Target, a NUDIX domain-containing protein from Candidatus Jorgensenbacteria: MKQFTAVRSVIFHRDKILIIRESMRYAGGTQKGKYDFPGGKIEPGEQYDDAVKREVFEETGLRVKVGKPFHVGEWRPEINGERIQIIGIFFECSLSGDSEVKLSSAHDAYKWIEPEEYKQHNITEETERAFKAYLLK

Starting nanobody (VHH): QVQLQESGGGLVQPGGSLRLSCAASGSSIRFYAVGWYRQAPGKQREPVAISYSTGSISYAEPVKGRFTISRDNAQNKVYLQMNSLKPEDTAVYYCWLYDYRGNTDSWGQGTQVTVSS

Co-folded model of the target and the binder:
């Protein structure tokens, strides 16, 4: 089984956290129609915090400062008929620019939500675990 | 620091085509967002096309279906193929790169594109 490390970004702005929804039409998606945090796999040779900044910018157009890691998750998606293992590291992030979200084609919706209201949104299981960890810290 | 140098601008008739090229030096573009912005006289600089390292591409609405961005990480170059050009495409076109580490933009000096009969 192939193994990858992913980074996820909990972007906090004016008492709200950004979640983004994977497009129903995204061919490479594994959680279509569900919200999660901006993020993705670290590329070979890439510093982890550079990966956070890159994924956030590509998916949302936002520029962030990378704060502390606060949660480690794991999931086993099936991609191109192959089951893989992903270890996800979740970081606190803050904006270093404006707050205007410009989604990539991989995502079709976004929300700034109150952290305590996470259960009201159609989020992935791993995103739910990360919200719980964020609120307990 | 990344340096960017554009080429391929010029005068073309409406409906014509141009291909812009941008050579990057000083660093590999592999991990960066790269692309093209334009600025018409009296207007704000606006994004035209962005190529992300993941293979994702975004286009401004006025150019969708007419312009194509591509990147060559091995040769450290970015291209913009501009077809079906219109007078409203007249602008200075800038190559652009976003460096995630420094949270900073790099810009070329610009190349003029003029679409006129």
């Amino acid at each position: 089984m192939k193994q990858f490390t992913a980074v996820r970004s909990v972007i906090f702005h004016r008492d709200k956290i950004l979640i983004i929804r994977e497009s129903m039409r995204y061919a490479g998606g594994t959680q279509k129609g569900k919200y999660d945090f901006p993020g993705g796999k670290i590329e070979p040779g890439e510093q982890y915090d550079d990966a956070v900044k890159r994924e956030v910018f590509e998916e949302t157009g936002l520029r962030v400062k990378v704060g502390k890691p606060f949660h480690v998750g794991e999931w086993r998606p099936e991609i191109n008929g192959e089951r893989i293992q992903i270890i996800g590291i979740f970081f606190e992030c803050s904006l270093s620019g404006d707050s205007e979200v410009k989604l990539s084609s991989a995502h079709d919706a976004y929300k700034w939500i109150e952290p305590e209201e996470y259960k009201q949104h159609n989020i992935t299981e791993e995103t739910e675990r990360a919200f719980k960890a964020y609120l307990l810290k | 620091q990344v340096q960017l140098q554009e080429s391929g601008g010029g005068l073309v008739q409406p409906g014509g085509s141009l291909r812009l090229s941008c050579a990057a030096s000083g660093s590999s573009i592999r991990f960066y967002a790269v692309g093209w912005y334009r600025q018409a006289p009296g207007k704000q600089r606006e994004p035209v096309a962005i190529s992300y390292s993941t293979g994702s591409i975004s286009y401004a609405e006025p150019v969708k279906g007419r312009f194509t961005i591509s990147r060559d990480n091995a040769q450290n170059k970015v291209y913009l193929q501009m077809n079906s050009l219109k007078p409203e495409d007249t602008a200075v076109y800038y190559c652009w790169l976003y460096d995630y580490r420094g949270n900073t933009d790099s810009w070329g000096q610009g190349t003029q594109v003029t679409v006129s009969s």

The site centers on a helical stretch of the target carrying D50, K53, R54, F57 and E58. Around it lie an acidic loop (E43, P44, G45, E46), R63 on a strand and S96 on another loop. At the start, the binder's CDR1 rests on the acidic loop, CDR2 meets F57 and E58, and CDR3 reaches from the helix to R63 and S96. Numbering is sequential along each chain, with no antibody scheme.

The structures and outcomes here are all computed, so treat them as plausible estimates rather than measurements. Each variant is built on the best design so far, which I call the parent sequence.

## Variant 1: Y52F/Y98W/N103D

Y52F/Y98W/N103D performs about as well in silico as the starting sequence, which stays the parent. Binder F52 and W98 keep their predecessors' contacts, with F52 also reaching target R54. Binder D103 still hydrogen bonds to target S96 and adds a salt bridge to R63.

The binder also shifts, bringing its I50, T54 and R101 to target F57, E43 and D49, respectively. In exchange, its T54 loses a hydrogen bond to target E58, and its Y100 leaves K53 and F57. The gains and losses may simply cancel.

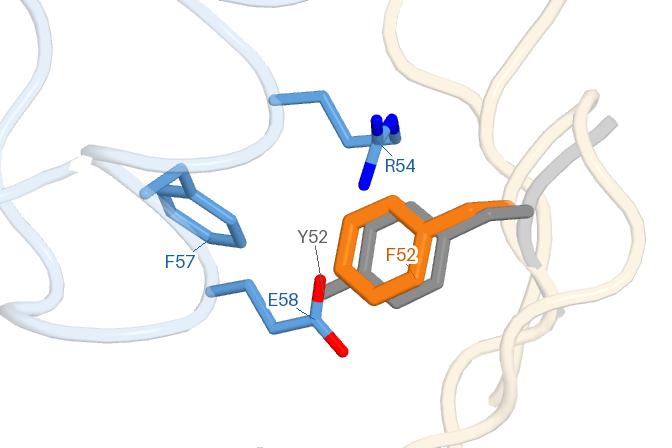
Y52F near target R54, F57 and E58, with the old binder overlaid on the new pose (old side chain gray, new orange, target blue). The close-ups each come from a single predicted structure, whose polar contacts are dashed; a bond that most other predictions lack is treated as absent in the text.

## Variant 2: R101S

R101S, in CDR3, is computed to be favorable and joins the parent sequence. The arginine lay against target D50, and serine gives that up while keeping the backbone hydrogen bond to target K53. Possibly the backbone does the useful work here, and a long, flexible side chain costs more to hold in place than it returns.

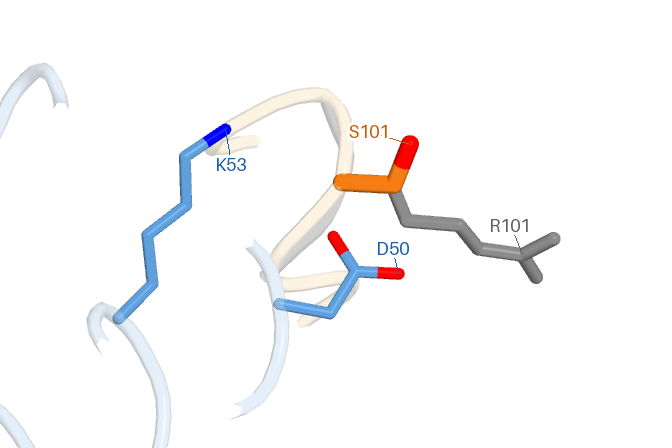
R101S beside target D50 and K53.

## Variant 3: T54F

With T54F in CDR2, the design outperforms the parent sequence in silico, so this change is kept too. Threonine touched target R54 and hydrogen bonded to E58. Phenylalanine cannot make that bond, but it spreads across target E43, E46 and R54. Charged residues have nonpolar stems, and covering these with a broad ring plausibly outweighs the lost bond.

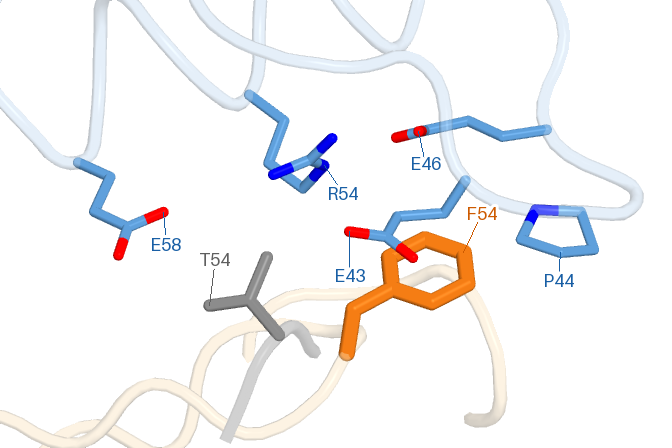
T54F among target E43, P44, E46, R54 and E58.

## Variant 4: F31R/S101R/N103L

F31R/S101R/N103L is computed to be unfavorable and is dropped. In CDR1, R31 only grazes target G45, where the phenylalanine had rested. In CDR3, L103 trades the hydrogen bond to target S96 for glancing contacts, and Y100 loses a backbone hydrogen bond to target K53. Binder R101 gains a salt bridge with target D50, which apparently does not compensate. The blame cannot be assigned to any one change.

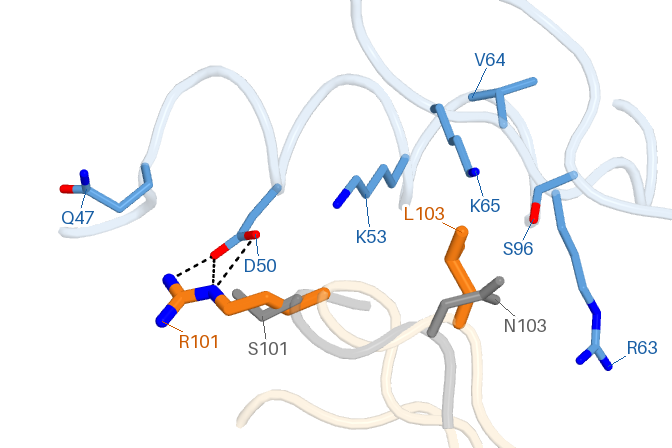
S101R/N103L with target Q47, D50, K53, R63, V64, K65 and S96.

## Variant 5: S53D

S53D, in CDR2, underperforms by a wide margin in silico. The serine only brushed target R54, so there is little contact to lose, but aspartate puts a negative charge close to target E46. Repulsion from the acidic loop is the likely cause, and the parent sequence keeps S53.

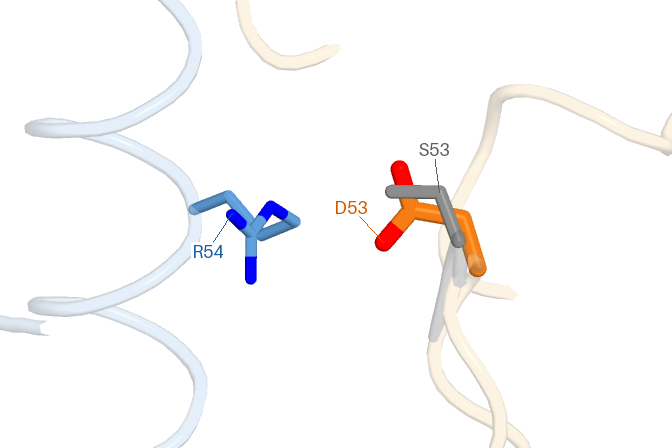
S53D next to target R54.

## Variant 6: W96A

The CDR3 change W96A is computed to be strongly unfavorable and is not kept. The tryptophan sits against target F57, the aromatic residue in a largely charged site. With alanine, the binder can no longer be placed reliably, so there are no new contacts to interpret. A methyl group presumably cannot replace the large ring as a hydrophobic anchor.

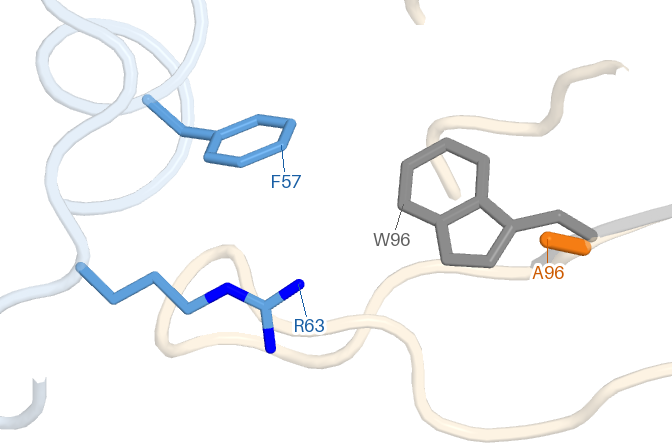
W96A overlaid on the earlier design's pose, with target F57 and R63.

## Variant 7: F54T/I57T/S101R

F54T/I57T/S101R underperforms the parent sequence in silico and is set aside. Binder T54 regains its hydrogen bond to target E58 but loses the ring's coverage of E43, E46 and R54, while binder R101 only skims target D50 and K53. Binder position 57 has no stable contact either way.

New contacts from CDR1 to target P44, E46 and F57 do not rescue the design. The result fits the reversal of both earlier gains, though the individual effects are not separated.

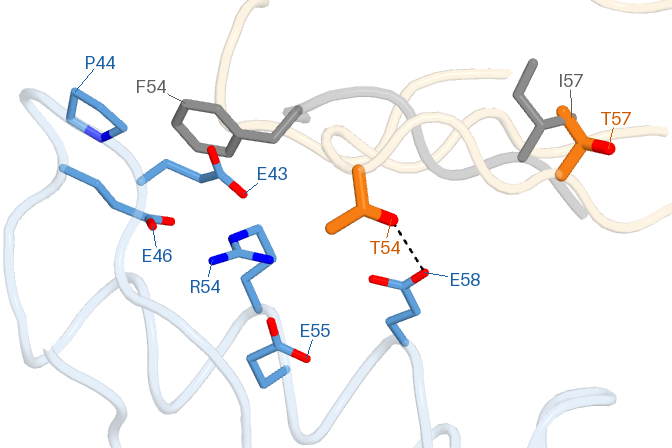
F54T/I57T with target E43, P44, E46, R54, E55 and E58.

## Variant 8: D105S

On its own, D105S is computed to be highly unfavorable. This CDR3 aspartate forms a salt bridge with target R63, whereas the shorter, neutral serine hardly reaches it. That points to the charge pair as a major support of the predicted interface, and D105 stays.

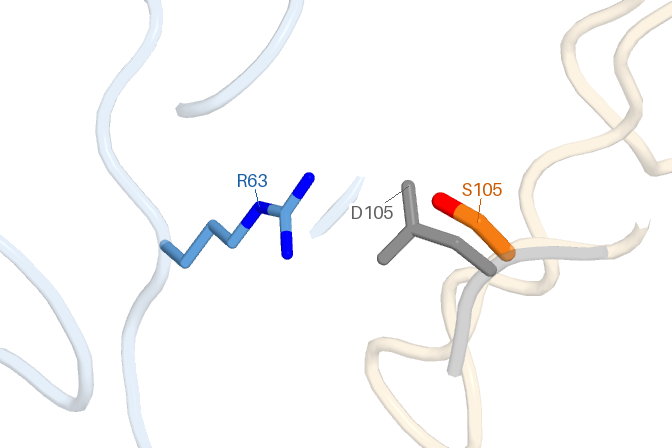
D105S opposite target R63.

## Variant 9: F31R/V34A/S56N

F31R/V34A/S56N outperforms the parent sequence in silico and replaces it. Where binder F31 lay against target G45, R31 now hydrogen bonds to that residue's backbone. In CDR2, N56 keeps the serine's hydrogen bond to target E58, and CDR1 position 34 has no lasting target contact before or after. Binder Y100 loses its backbone hydrogen bond to target K53.

Arginine seems a reasonable match for an acidic loop, but F31R was also part of the unfavorable variant 4. The gain can only be credited to the changes as a set.

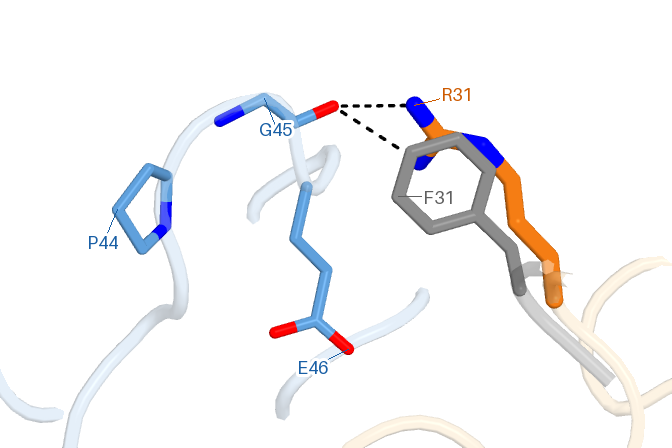
F31R beside target P44, G45 and E46.

## Variant 10: R30S

R30S is computed to be roughly neutral, leaving the parent sequence as it is. Neither arginine nor serine engages the target consistently from this CDR1 position, which probably explains the tolerance.

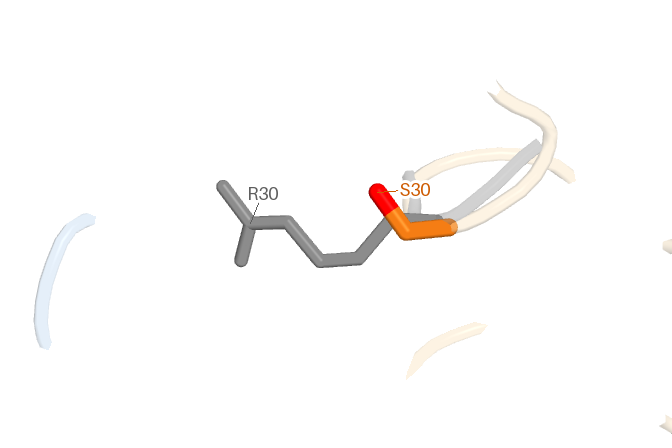
R30S, with no target residue near enough to draw.

## Variant 11: R31K/Y98E/Y100D

In silico, R31K/Y98E/Y100D underperforms severely and is discarded. In the parent sequence, R31 bonds to the target G45 backbone, Y98 lies on target F57 and R63, and Y100 covers target K53, R54 and F57. The variant has no trustworthy pose. Acidic residues might look like good partners for those basic side chains, but they remove the aromatic surface around F57, which probably matters more.

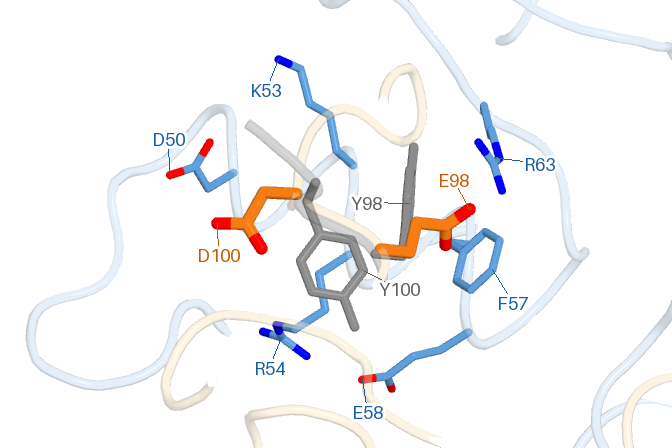
Y98E/Y100D overlaid on the earlier design's pose, with target D50, K53, R54, F57, E58 and R63.

## Variant 12: R31K

R31K alone comes out about level with the parent sequence in silico, and R31 is retained. Lysine loses the hydrogen bond to the target G45 backbone and finds no stable replacement, so that bond appears to contribute little. This also suggests that the tyrosine changes drove the decline in variant 11.

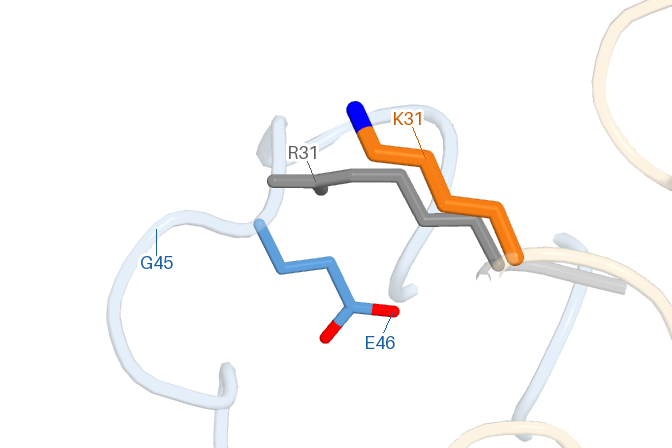
R31K near target G45 and E46.

## Variant 13: S28D/R30S/I57T

S28D/R30S/I57T makes no appreciable computed difference and is not carried forward. Binder positions 28 and 30 in CDR1 and 57 in CDR2 lack persistent target contacts in both designs. Unlike the aspartate at binder position 53, the one at 28 seems far enough from the target's acidic residues to be tolerated.

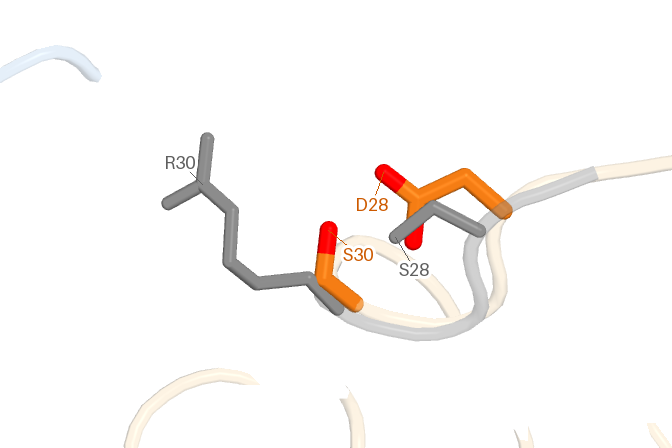
S28D/R30S, with no target residue close enough to show.

## Variant 14: Y98M/N103T/D105W

Together, the CDR3 changes Y98M/N103T/D105W are computed to be very unfavorable, so the parent sequence stands. They remove the ring lying on target F57 and R63, the amide bonded to S96 and the charge paired with R63. The resulting placement is too uncertain to interpret. Given variant 8, losing binder D105 could be enough, although the other changes may contribute.

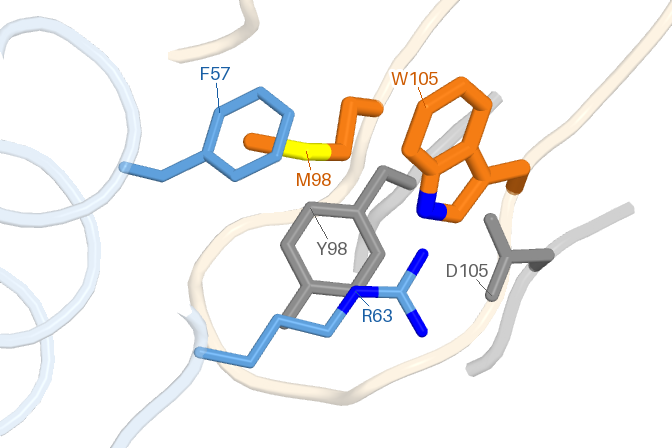
Y98M/D105W with target F57 and R63.

## Variant 15: Y98L/Y100D/D105Y

Y98L/Y100D/D105Y greatly underperforms in silico and is also dropped. Again no dependable pose emerges. The binder loses the tyrosines that met target F57, along with the aspartate that paired with R63. Leucine is hydrophobic but has no flat ring, and tyrosine at 105 supplies no negative charge, so neither is an obvious substitute. Their separate costs remain unknown.

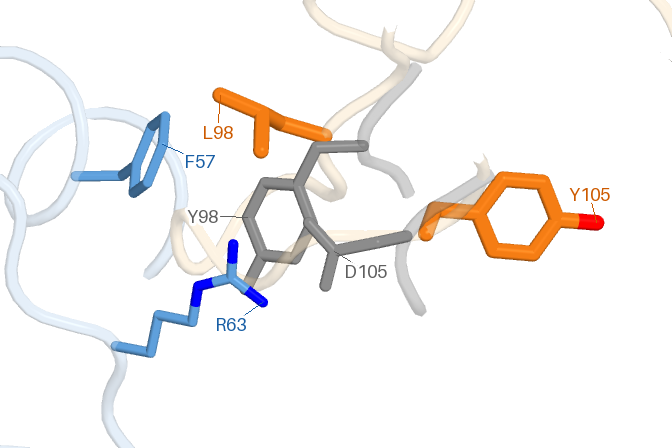
Y98L/D105Y overlaid on the earlier design's pose, with target F57 and R63.

## Variant 16: F54S

F54S is computed to be unfavorable, and the parent sequence keeps its phenylalanine. Serine still touches target R54 and picks up a hydrogen bond to E58, against which binder N56 now also rests. However, this position no longer covers target E43 and E46. As with threonine, a small hydroxyl side chain seems to be worth less here than a ring.

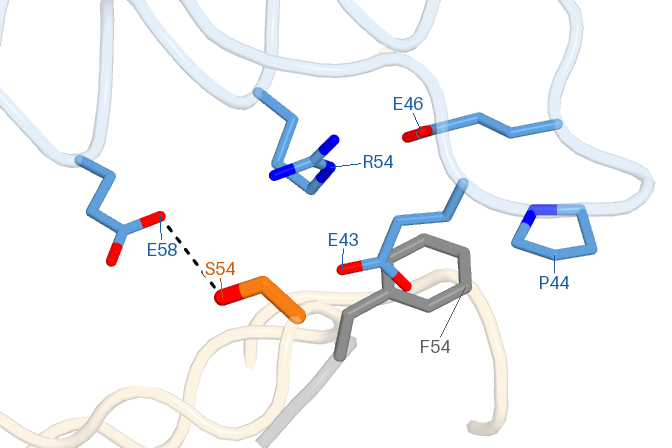
F54S among target E43, P44, E46, R54 and E58.

## What the predictions favor

The best design carries F31R/V34A/T54F/S56N/R101S, far outperforms the start in silico and has a confidently predicted interface.

Its sequence: QVQLQESGGGLVQPGGSLRLSCAASGSSIRRYAAGWYRQAPGKQREPVAISYSFGNISYAEPVKGRFTISRDNAQNKVYLQMNSLKPEDTAVYYCWLYDYSGNTDSWGQGTQVTVSS

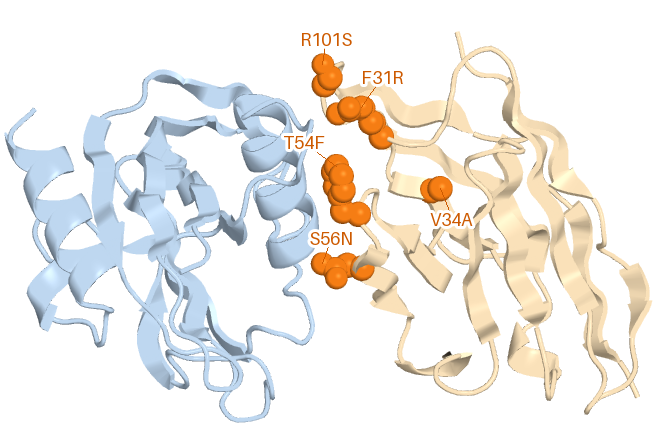
The whole final complex, with the target pale blue, the binder pale orange and side chains that differ from the start as orange spheres.

The predictions favor a CDR3 that surrounds target F57 with aromatic side chains and offers target R63 a negative charge. Single changes support binder W96 and D105 directly, while the case for Y98 and Y100 rests on combined changes. In CDR2, phenylalanine at 54 is preferred over serine or threonine, probably because it spans the acidic loop and target R54. At binder position 101, where the backbone bonds to target K53, serine is favored over arginine.

Binder Y52, N56 and N103 complete the modelled interface at target F57, E58 and S96, though none is tested alone. Binder positions 28, 30 and 57 look tolerant, and 31 accepts either arginine or lysine.

The predictions argue against shrinking binder W96, neutralizing D105, replacing the tyrosines at 98 and 100 with acids, or placing an acid at 53 beside target E46. Even on this highly charged site, they favor keeping broad aromatic contact, with charge placed where it meets an opposite partner.